# Fitting a helical minibinder around a ferredoxin loop

An exposed isoleucine, set between a glycine and a proline on a surface loop, marked the binding site on this target, the ferredoxin subunit of a non-heme iron oxygenase from Actinomycetota.

Target sequence: MAWKAIADLDQLEEGDMMLVQLGEPVCIVRLYEDEVVAVHNTCTHQQQPLNEGYLQDDDTLICPAHNSRFDLRTGEPIGIPAVTPIPVYACKIEDGAIWVDMEQQLNDAAIPHKPYH

Starting minibinder, 82 residues: SRERFEAYRRVFEKHGAKENLERQYDFLAAVMKSTTNEYLIRRARDTLAEMRELIGQGGKLSDEMIDVLLRADDVVYEIKSQ

Here is the predicted structure of the unmutated complex.
């Protein structure tokens, strides 16, 4: 386990998201009712940044590049053209802070890779 | 490709074909307005016409729906890549 405090909760409003570098680019999303989720920030369709997208009231994240849609709780691609899931990481609110554990991936999604030149 | 076709089928079986069709119709219609390329506009219009027909038939999962949505994705990609 490798829990890290990444922000105070009041630095992220409900319905907003932030990009955090935790060895990987991670999108932290604050849902309503004091919930937070952490997903890899890379859309699986064309590697576009998910933190530039739109949160829906059913906890769906829309990538604005090609309209791919992901269930933020499972990482599942619920809207094409993405067809593979995004990594979901352990994320919690504790002591008024947002915590992420990058060693606890909650699903089986592949970590995106970029080739060297 | 056959792999993309089967991957789309799996998404539609699990998460709904009709909603995906309606969402991508609206998205392609919006993206079409961002280009002046007459070839891409014609391809987008032809694709939208097929999607509209399938929506009018109820938007149920079919091979025709998967094929048109793969084409819609290709058209969006080409418009956004210019």
């Amino acid at each position: 386990m490798a829990w890290k405090a990444i922000a105070d909760l009041d630095q992220l409003e409900e319905g907003d998201m932030m990009l955090v570098q935790l060895g990987e680019p991670v999108c932290i999303v604050r849902l309503y009712e004091d919930e937070v989720v952490a997903v890899h920030n890379t859309c699986t369709h064309q590697q576009q940044p998910l933190n530039e997208g739109y949160l829906q009231d059913d906890d769906t994240l829309i990538c604005p590049a090609h309209n791919s849609r992901f269930d933020l709780r499972t990482g599942e691609p619920i809207g094409i053209p993405a067809v593979t899931p995004i990594p979901v990481y352990a994320c919690k609110i504790e002591d008024g802070a947002i915590w992420v554990d990058m060693e606890q991936q909650l699903n089986d999604a592949a970590i995106p890779h970029k080739p060297y030149h | 490709s056959r792999e993309r076709f089967e991957a789309y089928r799996r998404v539609f079986e699990k998460h709904g074909a009709k909603e995906n069709l309606e969402r991508q119709y609206d998205f392609l219609a919006a993206v079409m307005k961002s280009t002046t390329n007459e070839y891409l506009i014609r391809r987008a219009r032809d694709t939208l016409a097929e999607m509209r027909e399938l929506i009018g038939q109820g938007g149920k999962l079919s091979d025709e729906m998967i094929d048109v949505l793969l084409r819609a994705d290709d058209v969006v990609y080409e418009i956004k890549s210019q």

All structures and effects on binding came from a structure prediction model, so they are presumably sensible guesses but were never measured.

The isoleucine was target I80, and binder helices 1 and 2 met around it. Helix 2 also reached target H66, N67 and R69, while helix 4 lay against target Q46, A65 and P81. Each mutant was made from, and compared with, the baseline, meaning the best binder so far.

## The I80 loop and the Q46 edge

The first mutant was Q24->M/F27->V/V76->M/Y77->Q. Binder Q24 had hydrogen-bonded to target N67 and touched I80, F27 had covered target H66 and N67, V76 had grazed target H66, and Y77 had rested on target Q46. Predicted binding was far weaker. M24 lay against target I80 and P81 without the hydrogen bond, V27 reached only H66, and M76 and Q77 made glancing contacts. Losing an amide and two aromatic rings probably loosened the fit.

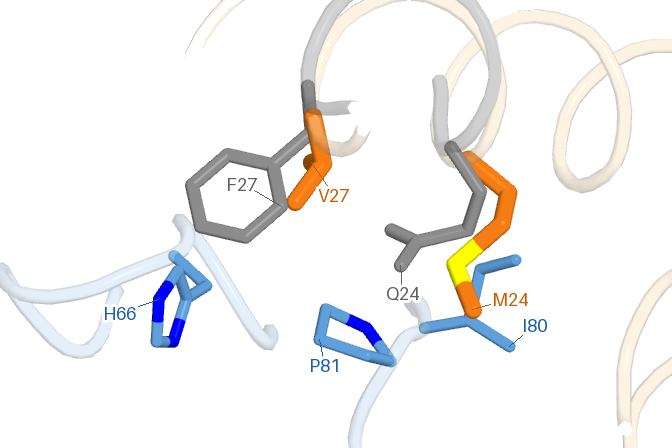
Q24->M and F27->V with target H66, I80 and P81, the old binder overlaid on the new pose (old side chains gray, new ones orange, target residues blue). Throughout, dashed lines are the polar contacts of just the one model drawn; a bond that most other predictions lack is treated as absent in the text.

In A7->V/Y8->V/N20->I/Y77->K, the alanine had touched target V83, and the tyrosines had lain on target I80, P81 and V83 and on Q46, respectively. Binder N20 had hydrogen-bonded to the backbone of target I78 and I80. The set was expected to reduce affinity greatly. No reliable pose emerged, perhaps partly because an isoleucine side chain cannot make those bonds.

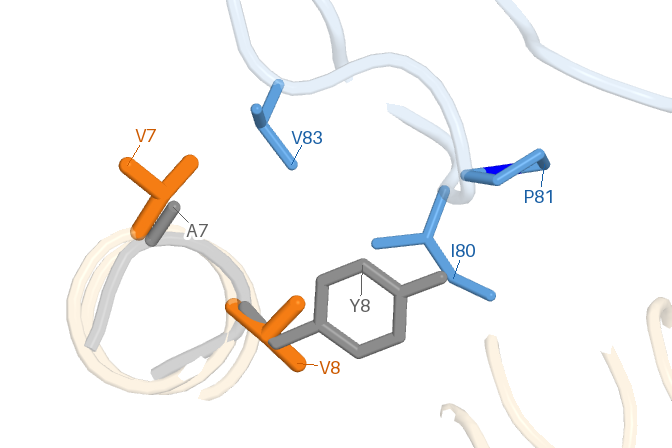
Y8->V and A7->V overlaid on the earlier pose, with target I80, P81 and V83.

A7->G/Y77->H changed the binder's contacts with target V83 and Q46. Predicted binding was stronger, and this mutant became the baseline. H77 hydrogen-bonded to target Q46, while G7 only brushed V83. Binder D73 also gained a hydrogen bond to target H45, and V11 reached target I78. The new bonds or a closer seating of helix 1 may have helped, but neither substitution was tested alone.

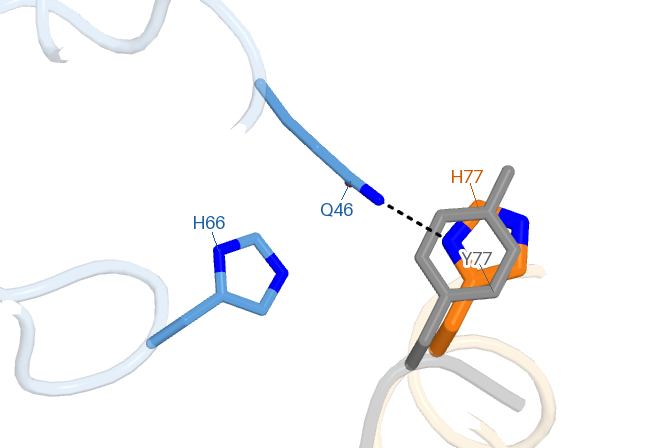
Y77->H beside target Q46 and H66.

Next came G7->D/H15->Y/Q24->M/K80->R. Binder G7 had been near target V83 and H15 on target I78, while Q24 and K80 had bonded to target N67 and the A65 backbone, respectively. Predicted affinity fell sharply. D7 and Y15 lay against the loop and R80 kept the backbone bond, but M24 touched only target I80, and binder N20 lost its bond to target I78. The missing hydrogen bonds were a likely cause.

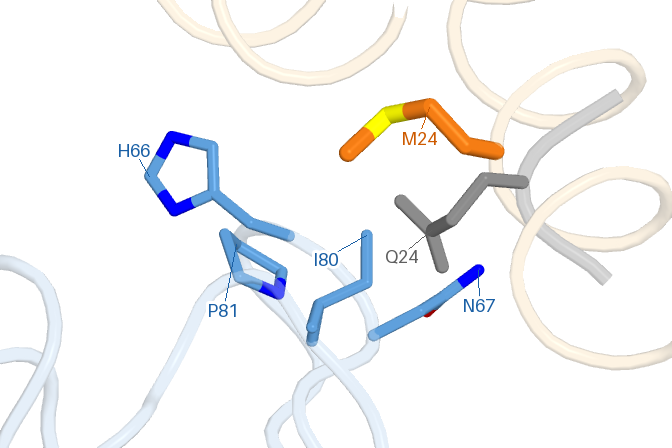
Q24->M among target H66, N67, I80 and P81.

A29->L/H77->Y altered a binder alanine with no lasting target contact and the histidine bonded to target Q46. Predicted binding was essentially unchanged, so the baseline stayed. Y77 rested on Q46 without the hydrogen bond. Either ring apparently served here, which cast doubt on that bond as the source of the earlier gain.

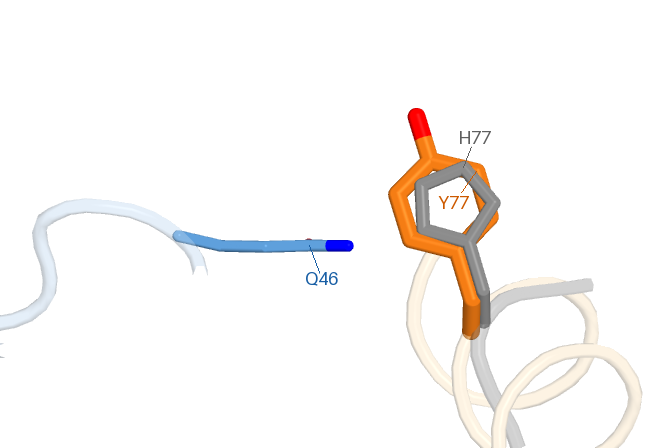
H77->Y beside target Q46.

## Helix 2 between N67 and the loop backbone

N20->L/F27->L replaced the binder amide bonded to the backbone of target I78 and I80, and the ring over target H66 and N67. Binding was predicted to be much weaker. The binder could not be placed with confidence, though leucine's lack of both a polar group and a flat face offered a plausible reason.

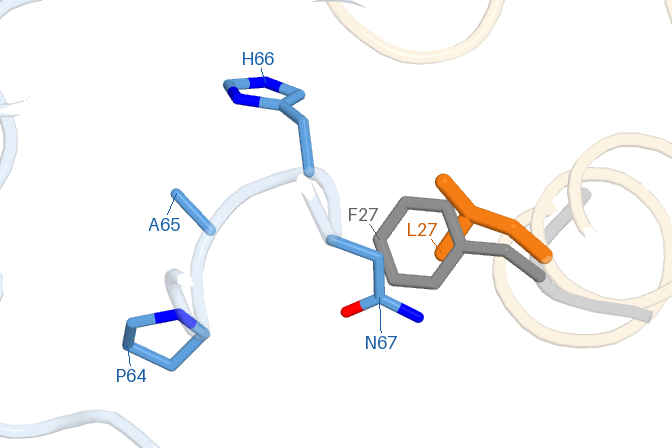
F27->L with target P64, A65, H66 and N67.

G7->A/Q24->E restored the original alanine near target V83 and changed the glutamine bonded to target N67. A large loss of affinity was expected. A7 touched target V83 again, and E24 kept contact with I80 but made no bond to N67. Glutamate has glutamine's shape but carries a charge and cannot donate a hydrogen bond, which may suit this sheltered spot poorly. Removing G7 could also have contributed.

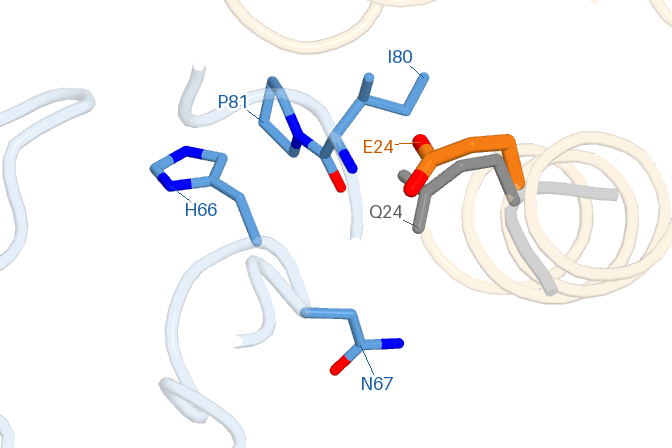
Q24->E among target H66, N67, I80 and P81.

G7->M/Y8->M/N20->M/R23->K changed binder residues along the target loop from I78 to V83, plus the arginine lying against target R69. Predicted binding was far weaker, with no dependable pose to inspect. Flexible methionines presumably stood in poorly for the Y8 ring and the N20 amide.

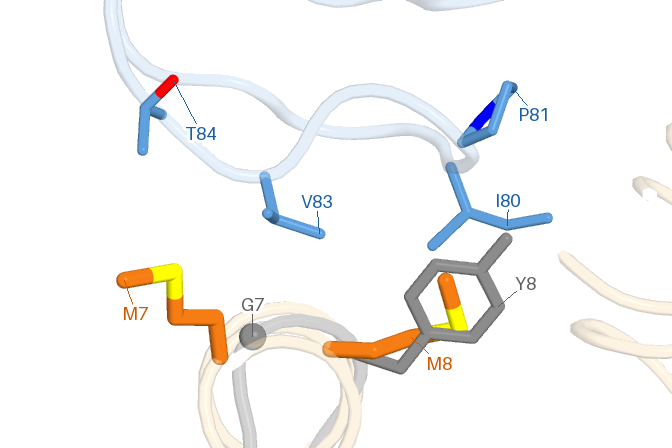
Y8->M and G7->M with target I80, P81, V83 and T84.

In Y8->I/N20->L, the tyrosine had spanned target I80, P81 and V83, and the asparagine had held the loop backbone. This pair was expected to reduce affinity severely. I8 reached only target I80, L20 skimmed target I78 and G79, and binder K14 lost its salt bridge to target E76. Hydrophobicity alone seemed insufficient for a loop that also presents polar backbone groups.

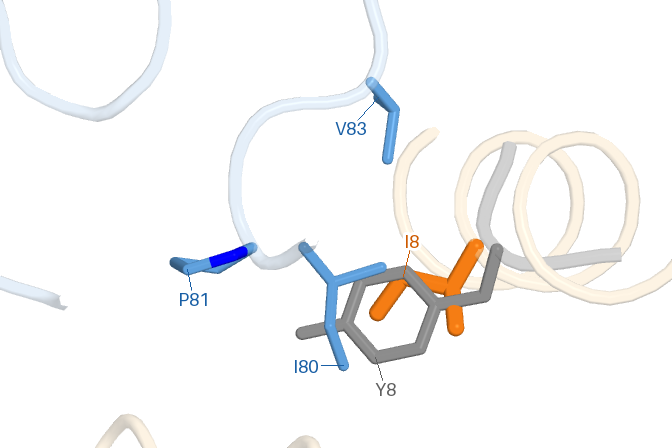
Y8->I against target I80, P81 and V83.

Y8->F/N20->H/Q24->A/F27->M revisited those loop contacts, along with the binder residues bonded to target N67 and covering H66 and N67. Predicted binding dropped steeply. F8 and M27 kept their predecessors' partners, but H20 bonded only to the target I78 backbone, and A24 made no stable contact. With so much packing preserved, the changes at binder positions 20 and 24 were the likelier cause.

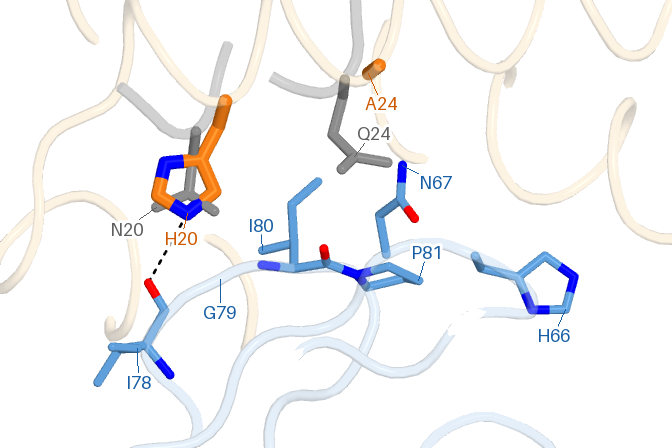
N20->H and Q24->A with target H66, N67, I78, G79, I80 and P81.

## The H45 and H66 side and the loop's flanks

R10->K/Q24->D/F27->Y/D73->P involved binder side chains that had hydrogen-bonded to the target's V83 backbone (R10), N67 (Q24) and H45 (D73), plus the ring on target H66. Modelled affinity was much lower. The binder shifted, so that D24 formed a salt bridge with target R69, Y27 met target I62, and P73 lay on target H66 and N67. Binder H77 and K80 lost their hydrogen bonds. Proline may have disturbed helix 4, and the new contacts apparently did not compensate.

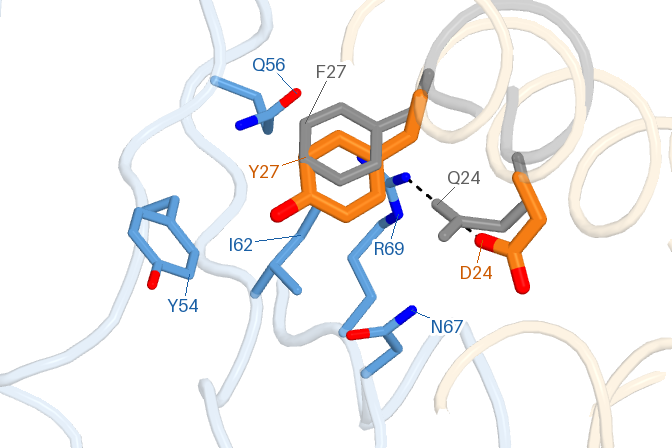
F27->Y and Q24->D with target Y54, Q56, I62, N67 and R69, the old binder overlaid on the new pose.

N20->W/H77->N exchanged the binder's hydrogen-bond partners for the target loop backbone and Q46. Predicted binding was again far weaker. W20 lay across target R69, G79 and I80, N77 made only faint contacts, and binder Q24 lost its bond to target N67. The bulky indole probably disturbed its neighbours on helix 2.

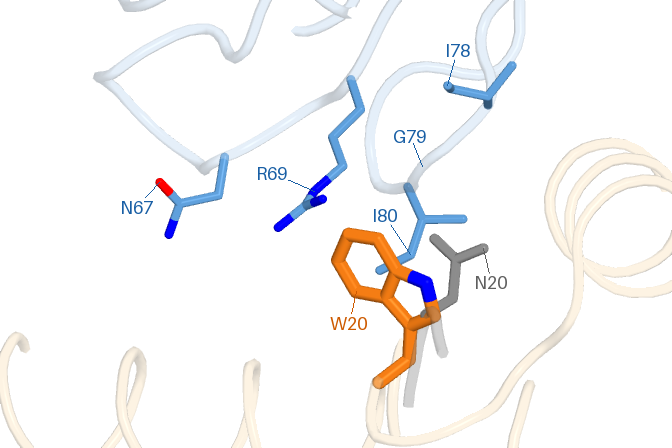
N20->W among target N67, R69, I78, G79 and I80.

In V11->W/R23->K/F27->Y/K80->R, the valine had nestled against target I78, I80 and V83. The others had met target R69, H66 and N67, and the A65 backbone, in that order. The mutant was expected to bind much more weakly, and its pose was uncertain. Crowding by tryptophan was a reasonable suspect, since the remaining substitutions were chemically mild.

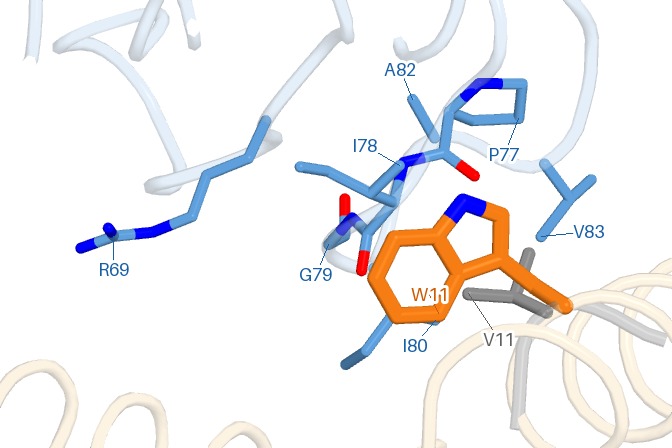
V11->W overlaid on the earlier pose, with target R69, P77, I78, G79, I80, A82 and V83.

F12->E/R23->N/F27->Y/H77->F changed the binder's contacts with target I80, R69, H66 and N67, and Q46, respectively. Predicted affinity declined greatly. Y27 added a bond to the target A65 backbone, and N23 and F77 stayed on their partners, but E12 scarcely reached target I80, and binder N20 lost its hold on that residue. A carboxylate beside the nonpolar isoleucine was probably costly.

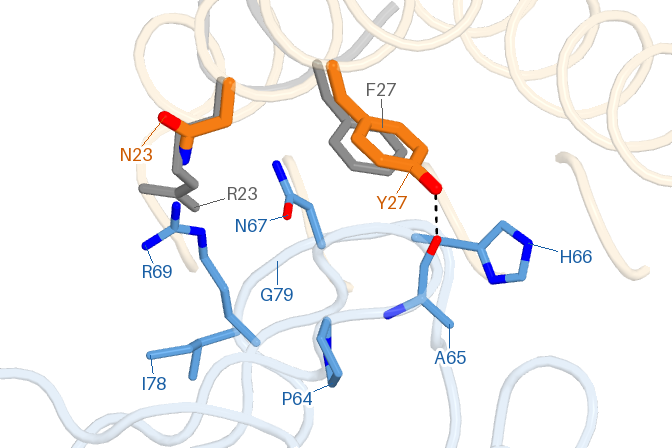
F27->Y and R23->N with target P64, A65, H66, N67, R69, I78 and G79.

## The pocket around I80 and the R69 rim

Before Y8->Q/H15->V/F27->S/D73->V, the three binder rings had covered the target's I80 loop, H66 and N67, and the aspartate had met target H45 and P81. These substitutions were expected to reduce affinity drastically. No trustworthy pose resulted, possibly because so much ring surface was removed at once.

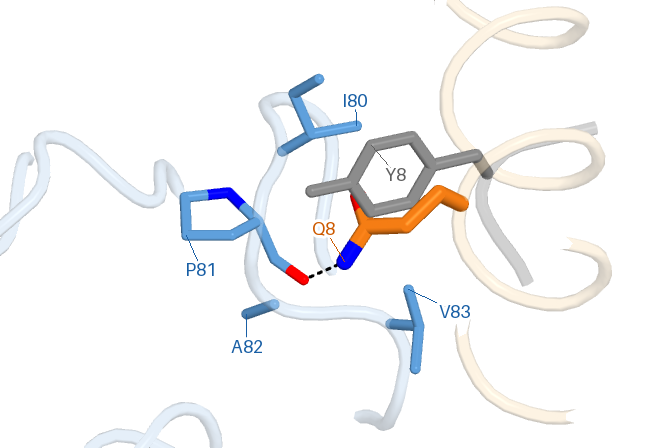
Y8->Q with target I80, P81, A82 and V83.

Y8->E/F12->I/L69->K/D73->N altered the binder's pocket for target I80, which Y8 and F12 had pressed against and L69 had grazed, along with the aspartate bonded to target H45. Predicted binding was far weaker. The complex was too uncertain to interpret, but charges in this nonpolar lining may have harmed both the pocket and the packing between helices.

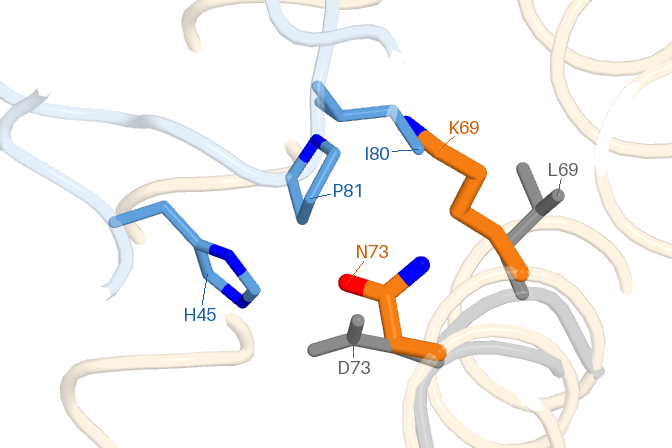
D73->N and L69->K overlaid on the earlier pose, with target H45, I80 and P81.

In R23->L/K80->R, the binder's arginine had lain against the like-charged target R69, and its lysine had bonded to the target A65 backbone. Predicted binding was weaker, though by less than in the earlier losses. L23 still touched R69 and R80 kept the bond, but binder Q24 switched its hydrogen bond from target N67 to the I80 backbone. That switch may have outweighed any relief of charge repulsion.

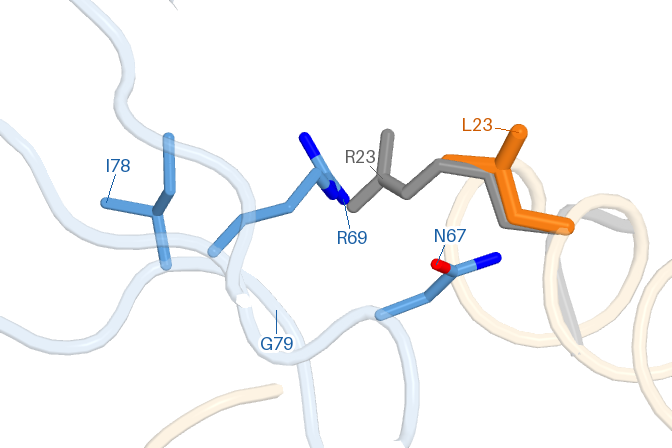
R23->L beside target N67, R69, I78 and G79.

F12->L/S34->T/Y39->E/E78->D changed a binder ring on target I80 and three residues without persistent target contacts. It was expected to enhance affinity and became the baseline. L12 still touched I80, while T34, E39 and D78 stayed out of the interface. Binder V11, F27 and L69 gained contacts with target G79, A65 and I80, respectively, although binder K14 lost its salt bridge to target E76. The smaller leucine may have let the loop settle deeper, but its effect was not separated from the others.

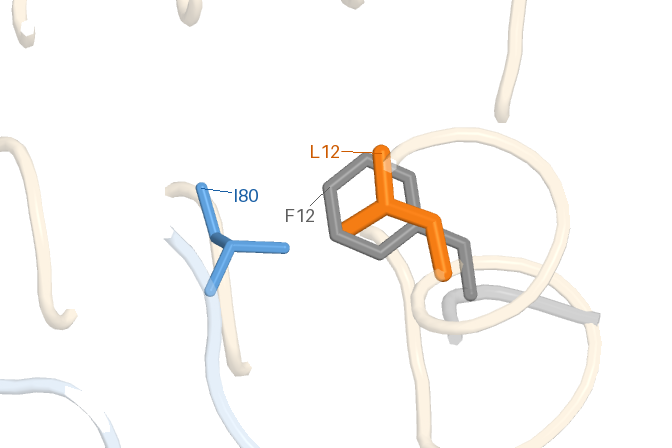
F12->L against target I80.

## The interface as a whole

That mutant was the best design overall. It carried A7->G/F12->L/S34->T/Y39->E/Y77->H/E78->D relative to the start, with far stronger predicted binding and a confidently modelled interface.

Final sequence: SRERFEGYRRVLEKHGAKENLERQYDFLAAVMKTTTNEELIRRARDTLAEMRELIGQGGKLSDEMIDVLLRADDVVHDIKSQ

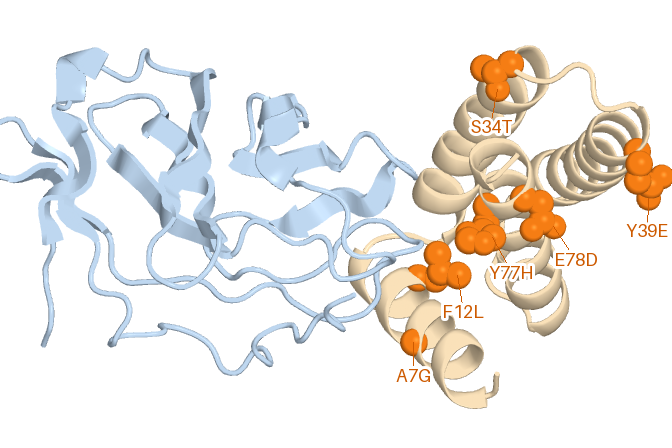
The final complex, with the target pale blue, the binder pale orange and side chains that differ from the start as orange spheres.

The predictions favored a binder that enclosed target I80 in an uncharged pocket and hydrogen-bonded to the polar groups around it. On the binder, that meant asparagine at 20 for the target I78 and I80 backbone, and glutamine at 24 for target N67 and the H66 backbone. It also meant tyrosine at 8 across the loop, compact valine at 11, nonpolar side chains at 12 and 69, and phenylalanine at 27 over target A65, H66 and N67. Every mutant that changed binder position 8, 20, 24 or 27 had far weaker predicted binding, although each carried other substitutions too.

At the edges, the favored design had binder D73 bonded to target H45, K80 bonded to the target A65 backbone, and R23 beside target R69 despite their like charges. Glycine was retained at binder position 7, and either histidine or tyrosine appeared to suit 77. The predictions argued against replacing the amides at 20 and 24, putting charges around target I80, adding bulk at 11 or proline at 73, and shrinking the rings at 8 and 27.